Minibinder design against a bacterial DUF2019 domain-containing protein

The starting design is a helical minibinder of 75 residues, modelled against a largely helical bacterial protein that contains a DUF2019 domain. All structures and binding outcomes here are computed predictions, not measurements.

Target sequence: MTIDEIKIAYRMHATAHGKATMTGDYKAANRSHDELVALVPVMRSFGEAGTAALRELTEDADEAVVCWSATHLLASDEGKALGALEPLARKPGPIGFNAKMVIQQWKKGELPLP

Starting design: MSEKEKKKEKKIEEFVKLFKKLFPDADEEELREFVRFHYDKVGKLPEDEEDRINYMLAMVNFADRVKTYLKKKKQ

Modelled complex:
Amino acid sequence: MTIDEIKIAYRMHATAHGKATMTGDYKAANRSHDELVALVPVMRSFGEAGTAALRELTEDADEAVVCWSATHLLASDEGKALGALEPLARKPGPIGFNAKMVIQQWKKGELPLP
Amino acid sequence: MSEKEKKKEKKIEEFVKLFKKLFPDADEEELREFVRFHYDKVGKLPEDEEDRINYMLAMVNFADRVKTYLKKKKQ
């Protein structure tokens, strides 16, 4: 896969996760979760280009894409990642809750990342 | 409080307790607000324990702690 193809796939799965979470479709959400996690080592194999792709994804219009990519960016660029997560954490609903949990677990050193 | 509302709050508290068991650091009031928001939007929460656990996996970007709980329960 090229880095551009990976970014498209990442956006697709993050968007699908957000929709599934809002409708309670936990099976679809868990499939999307697994696909996103599987993309992280592939992105990492591109070195800095993979990190740059995550940074670009944190600026997406879809808040689910922002939340996911910022979560996976934490280990490589904490400042950019937290800058994207903190505004989301102030919102009600599944994405706001998820962002709060991510920030909380990261600050405690307990966030398991792929 | 009506019987319908008591039943709803009981279901919400059961879900919150399960979630807190897996994520003891979660703010209980924020978790309760999240669960109530979802109940109000969808009109139901999973009744079966396995479905509740799978639902919790869907709600977080870091499912490993929940997966570890499921693995232990099946052993």
């Amino acid at each position: 896969m090229t880095i551009d193809e990976i970014k498209i796939a990442y956006r697709m799965h993050a968007t699908a996760h957000g929709k599934a979470t809002m409708t309670g479709d936990y099976k679809a959400a868990n499939r999307s979760h697994d696909e996103l996690v599987a993309l992280v080592p592939v992105m990492r194999s591109f070195g800095e280009a993979g990190t740059a792709a995550l940074r670009e994804l944190t600026e997406d219009a879809d808040e689910a894409v922002v939340c996911w990519s910022a979560t996976h960016l934490l280990a490589s660029d904490e400042g950019k990642a937290l800058g994207a997560l903190e505004p989301l954490a102030r919102k009600p609903g599944p994405i706001g809750f998820n962002a709060k949990m991510v920030i909380q677990q990261w600050k405690k050193g307990e966030l398991p990342l792929p | 409080m009506s019987e319908k509302e008591k039943k709803k709050e009981k279901k919400i508290e059961e879900f919150v307790k399960l979630f807190k068991k897996l994520f003891p650091d979660a703010d209980e009031e924020e978790l309760r607000e999240f669960v109530r928001f979802h109940y109000d939007k969808v009109g139901k929460l999973p009744e079966d324990e396995e479905d509740r656990i799978n639902y919790m996996l869907a709600m977080v970007n870091f499912a490993d702690r929940v997966k570890t709980y499921l693995k232990k329960k099946k052993q």

The binder's F19, L31 and F34 gather around target F97, while its F23 and A26 rest on target M101. Helix 3 lays N54, Y55 and A58 against target Y26. In the following loop, N61 reaches target W68, T71 and N98, and F62 lies among target M101, V102, Q105, L111 and P112. Salt bridges link binder D25, R65 and K67 to target K108, E110 and D34, respectively.

Every substitution is in the binder. Each mutant is made from, and compared with, the baseline, meaning the best design up to that point.

1. D25→E lengthens an acidic loop residue that forms a salt bridge with target K108, hydrogen bonds through its backbone to target Q104 and sits near the like-charged target E110. The mutant is a comparable predicted binder, so the baseline stands. E25 still touches K108 and remains near E110, but trades the salt bridge and the Q104 bond for a hydrogen bond to target Q105. These changes may roughly cancel.

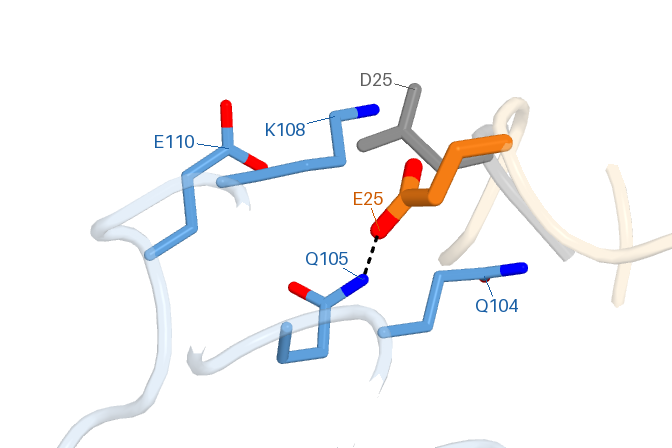
D25→E beside target Q104, Q105, K108 and E110, with the old side chain in gray, the new one in orange and target residues in blue. The close-ups each come from a single predicted structure, whose polar contacts are dashed; a bond that most other predictions lack is treated as absent in the text.

2. F34→Y adds a hydroxyl to a helix 2 ring that lies against target P94 and F97. This gives a better predicted binder and becomes the baseline. Y34 keeps both partners, binder V60 gains contact with target M101, and binder D25 no longer sits close to target E110, although some packing by binder F37 and Y55 is lost. The hydroxyl has no evident bonding partner on the target, so the gain may come from a small shift in how the binder sits.

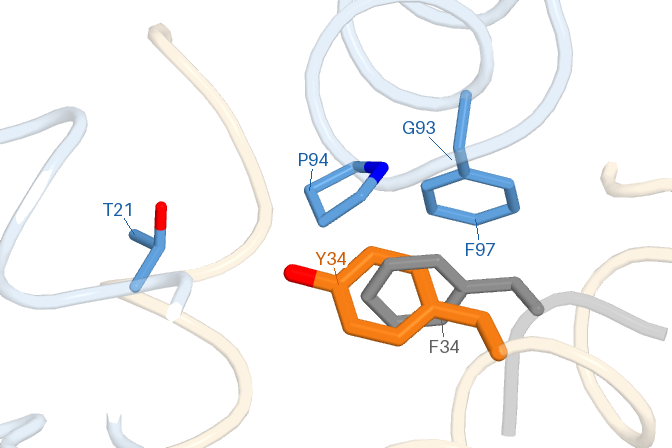
F34→Y with target T21, G93, P94 and F97.

3. D64→E extends a loop residue that rests on target P112. Predicted binding is essentially unchanged, and D64 stays. E64 touches the same proline and finds no new partner for its charge.

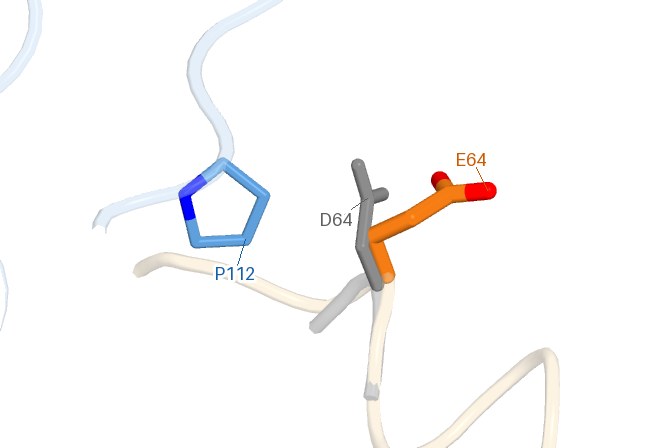
D64→E with target P112.

4. L57→T/N61→L changes two neighboring sites. L57, in helix 3, touches target N30, while N61 lies against target W68, T71 and N98 and hydrogen bonds to the latter two. The double mutant is a better predicted binder, and both substitutions are carried forward. T57 keeps the N30 contact. L61 gives up the hydrogen bonds and nestles among target C67, W68, N98 and V102. This largely nonpolar pocket plausibly suits leucine, which is cheaper to strip of water than an amide, but the gain cannot be assigned to either substitution alone.

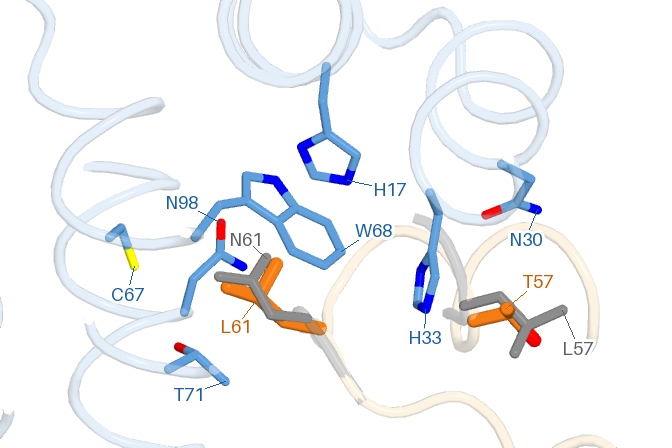
L57→T/N61→L with target H17, N30, H33, C67, W68, T71 and N98.

5. L61→H puts a polar ring in place of the leucine held by target C67, W68, N98 and V102. The result is a far poorer predicted binder, and leucine is retained. H61 hydrogen bonds to N98 and still touches C67 and W68, but loses V102. A hydrogen bond apparently does not repay the cost of burying a flat, polar side chain in this pocket.

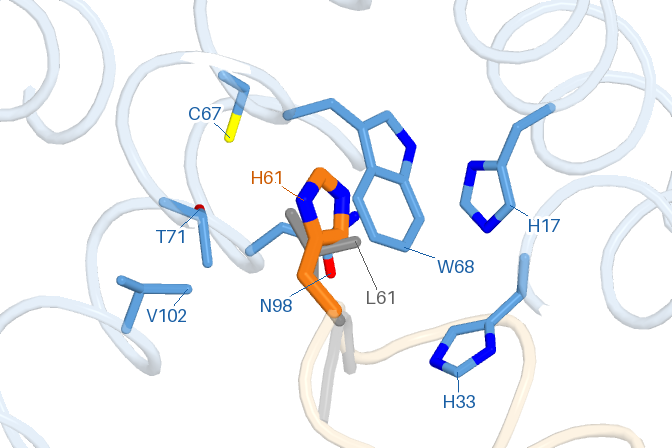
L61→H with target H17, H33, C67, W68, T71, N98 and V102.

6. V42→N alters a helix 2 residue that only grazes target T23 and G24. As a predicted binder the mutant is about level with the baseline, which is kept. N42 is just as loosely engaged. Binder H38, K41 and P46 pick up contacts, while binder M59 loses its backbone hydrogen bond to target N98. Position 42 is probably too peripheral for this change to matter much.

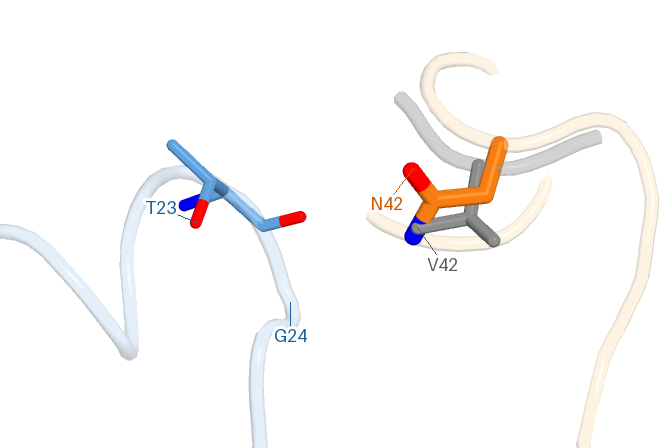
V42→N with target T23 and G24.

7. D64→E is tried on the baseline that now includes T57 and L61, where D64 still touches target P112. Here it yields a poorer predicted binder and is dropped. E64 keeps the proline contact, binder V60 loses target M101, and binder H38 gains a hydrogen bond to the backbone of target T21. The local contacts do not explain the difference from mutant 3, though the altered loop may be less tolerant.

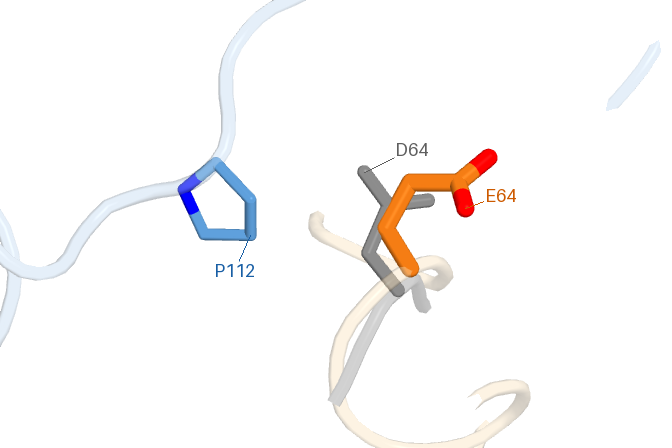
D64→E with target P112.

8. N54→Y places a large ring in helix 3, where the asparagine lies on target Y26 and hydrogen bonds through its backbone to target N30. The mutant is a poorer predicted binder and is set aside. Y54 touches N30 but loses both the bond and the Y26 contact, and binder T57 comes away from N30. The ring may be too bulky to let the helix sit closely.

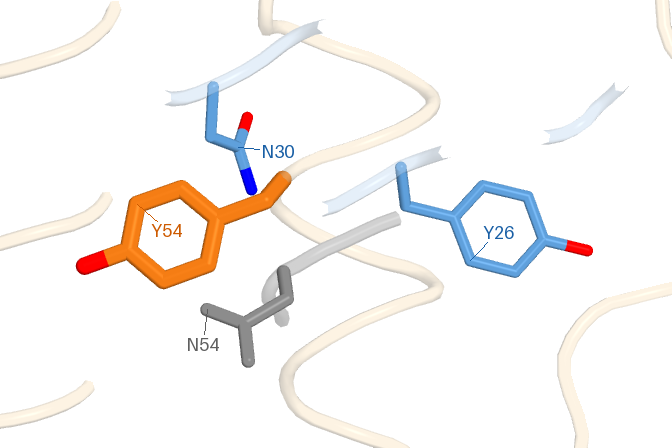
N54→Y with target Y26 and N30.

9. M59→F/A63→F introduces two aromatic side chains. M59 contacts target F97 and makes a backbone hydrogen bond to target N98, whereas A63 only brushes target H33. Together they make a much poorer predicted binder, and neither is kept. F59 retains the backbone bond but leaves F97 for target T21, and F63 leans on H33. Binder F19 and F23 both lose target M101. Added bulk may disturb the hydrophobic cluster around F97 and M101, though either ring could be responsible.

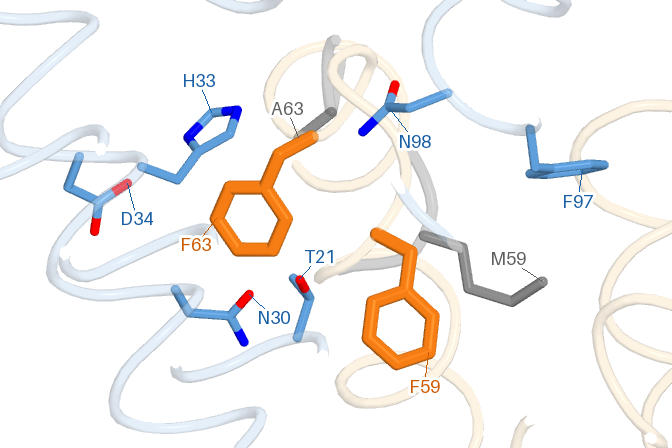
M59→F/A63→F with target T21, N30, H33, D34, F97 and N98.

10. Y34→H/A58→Y replaces the tyrosine on target P94 and F97, along with the alanine that touches target Y26 and bonds through its backbone to target N30. This pair is a poorer predicted binder, leaving the baseline as it is. H34 keeps both partners. Y58 spreads over target T21, Y26 and A29 but loses the N30 bond, and binder F19 and V60 part from target M101. Crowding at 58 or a less hydrophobic ring at 34 could each account for the decline.

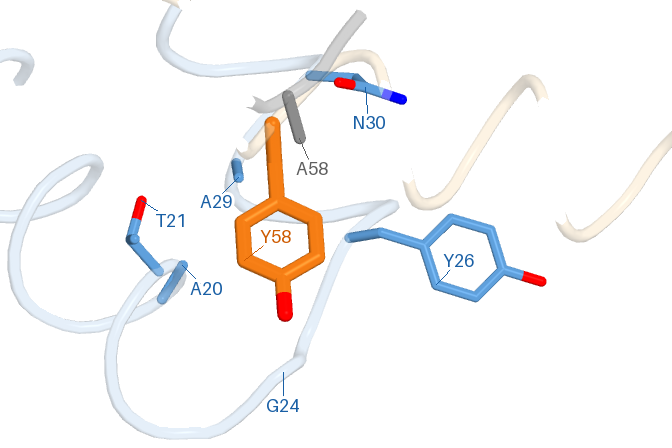
A58→Y with target A20, T21, G24, Y26, A29 and N30.

11. A26→G removes the methyl group with which this binder loop residue touches target M101. A far poorer predicted binder results, and the alanine stays. The complex has no reliable modelled arrangement, so new contacts cannot be described. Glycine may make the loop ahead of helix 2 too flexible.

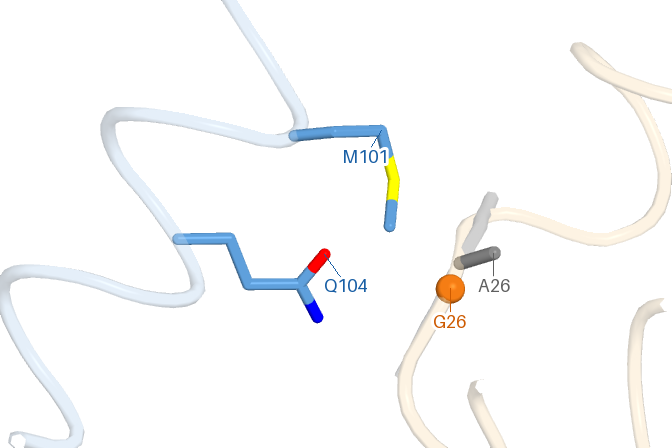
A26→G with target M101 and Q104.

12. N54→V swaps the amide beside target Y26 and N30 for a branched, nonpolar side chain. The mutant is a much poorer predicted binder and is discarded. V54 touches both residues and preserves the backbone bond to N30, while binder F19 and V60 lose target M101. The local contacts offer little explanation. Valine's branching is unfavorable in a helix, and this site may also prefer a polar group.

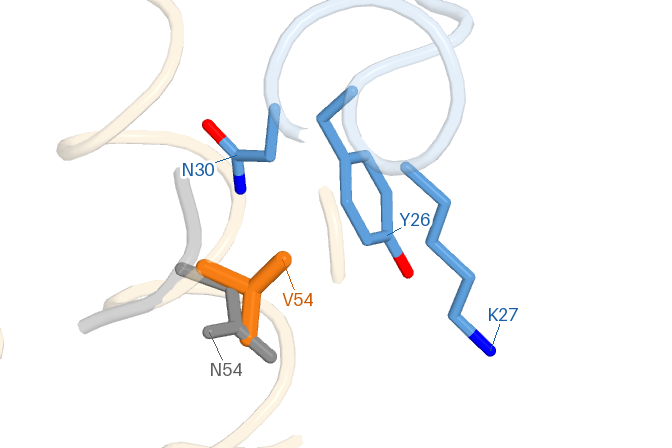
N54→V with target Y26, K27 and N30.

13. V60→K/D64→E changes two loop residues, the valine on target M101 and the aspartate on target P112. The combination is a far poorer predicted binder and is not adopted. No dependable placement on the target emerges. D64→E alone costs less on this baseline (mutant 7), which suggests that lysine adds to the damage, probably by bringing a charge into a nonpolar contact.

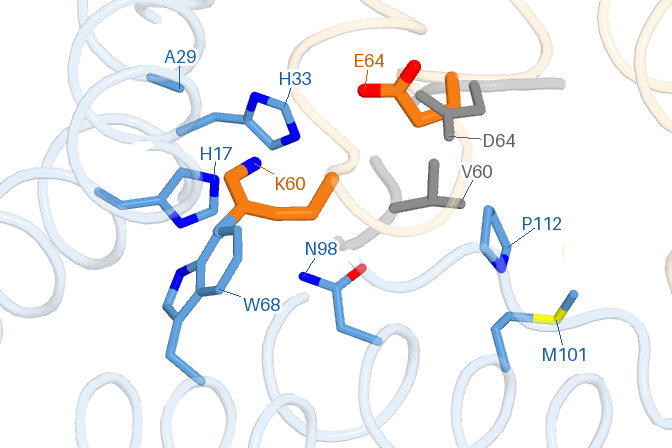
V60→K/D64→E with target H17, A29, H33, W68, N98, M101 and P112.

14. A26→H enlarges the binder alanine that rests on target M101. This is a poorer predicted binder, so alanine remains. H26 keeps M101 and adds a hydrogen bond to target Q104, but binder F19, E30 and F37 lose their packing on target M101, K100 and M22, respectively. Taken with the glycine result, this suggests that the loop suits a small side chain that still restrains the backbone.

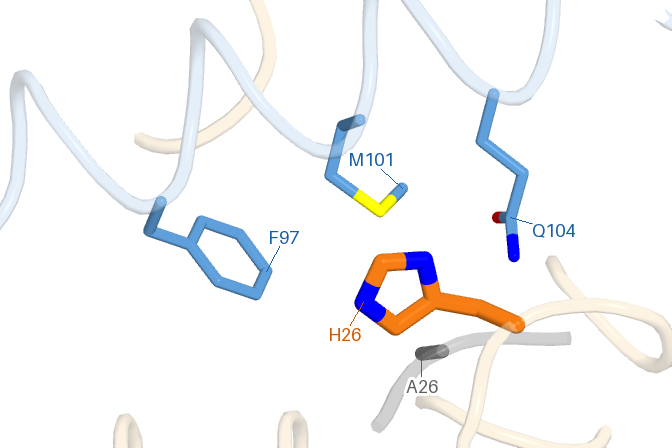
A26→H with target F97, M101 and Q104.

15. D64→Y exchanges the acid next to target P112 for an aromatic ring. The mutant proves a far poorer predicted binder, and D64 is kept. Although tyrosine often stacks well on proline, Y64 makes no lasting contact with the target. The short aspartate may help shape this loop in a way that longer side chains do less well.

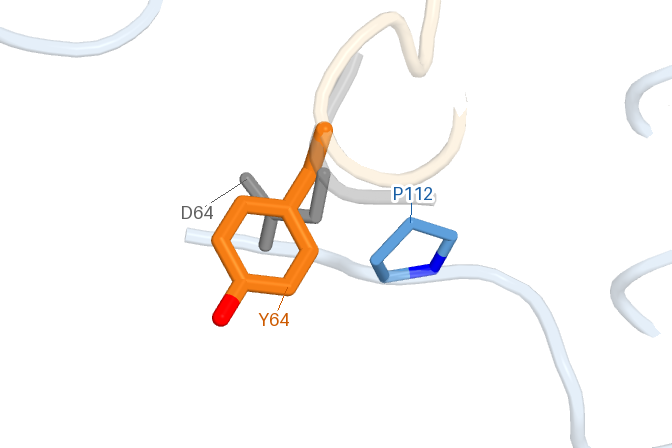
D64→Y with target P112.

16. K41→R/F62→I alters a helix 2 lysine that skims target M22 and the loop phenylalanine that spans target M101, V102, Q105, L111 and P112. The outcome is a much poorer predicted binder, and both substitutions are dropped. R41 lies against M22 and hydrogen bonds to its backbone, but I62 reaches only Q105 and L111. Losing the ring's broad coverage is the likelier cause, though the substitutions are not tested separately.

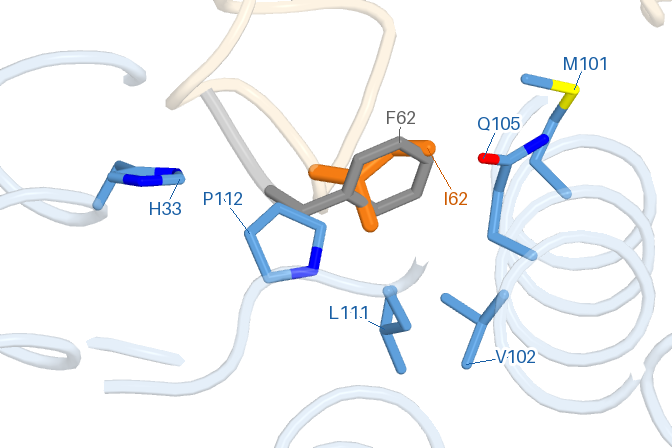
F62→I with target H33, M101, V102, Q105, L111 and P112.

17. Y55→I removes a helix 3 ring that lies against target Y26. The mutant is neither a clearly better nor a poorer predicted binder, and the baseline is unchanged. I55 also contacts Y26, while binder K41 gains target T23 and binder V60 loses target M101. Nonpolar contact seems sufficient here, with no need for an aromatic ring.

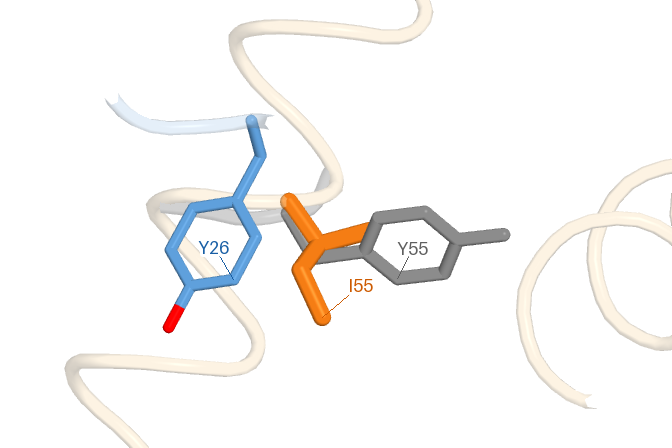
Y55→I with target Y26.

18. N54→D puts a charge on the residue that touches target Y26 and bonds through its backbone to target N30, with little change in shape. The mutant is a better predicted binder and becomes the baseline. D54 preserves both interactions and adds a salt bridge to target K27. Binder A26 loses target M101, and binder K67 loses its salt bridge to target D34. Aspartate probably succeeds by matching the nearby lysine without tyrosine's bulk or valine's branching.

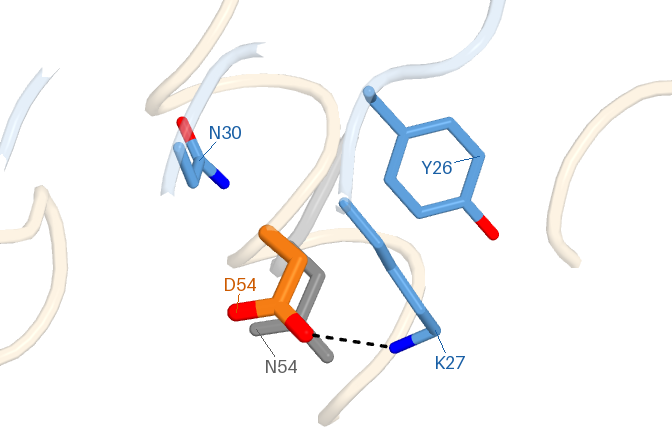
N54→D with target Y26, K27 and N30.

The best design overall is mutant 18, which carries F34→Y/N54→D/L57→T/N61→L. It is a far better predicted binder than the starting design, and its interface is modelled with confidence.

Final design: MSEKEKKKEKKIEEFVKLFKKLFPDADEEELREYVRFHYDKVGKLPEDEEDRIDYMTAMVLFADRVKTYLKKKKQ

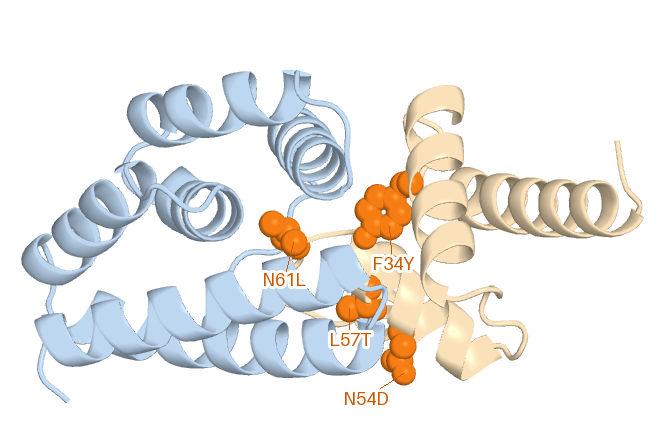
The final complex, with the target in pale blue, the binder in pale orange and the side chains that differ from the start as orange spheres.

The predictions favor a binder that covers target P94, F97 and M101 with hydrophobic side chains, supplied here by F19, F23, L31, Y34, F37, M59 and V60. Tyrosine is preferred to phenylalanine at binder position 34. Leucine at 61 suits the pocket formed by target C67, W68, N98 and V102, and phenylalanine at 62 appears to suit the surface around target Q105, L111 and P112.

Along helix 3, the models favor a short acid at 54 facing target K27, a tyrosine or isoleucine at 55 against target Y26, and probably a small residue at 58, whose backbone bonds to target N30. Complementary charges border the final interface, with binder D25, E30, D51, R65 and K73 paired with target K108, K100, K27, D34 and E110, respectively. Binder positions 25 and 42 tolerate the substitutions tried.

The predictions argue against histidine at binder position 61, tyrosine or valine at 54, glycine or histidine at 26, and longer side chains at 64 in the final loop. Less certainly, because the evidence comes from double mutants, they also disfavor a positive charge at 60, loss of the ring at 62, and added aromatic bulk at 58, 59 or 63.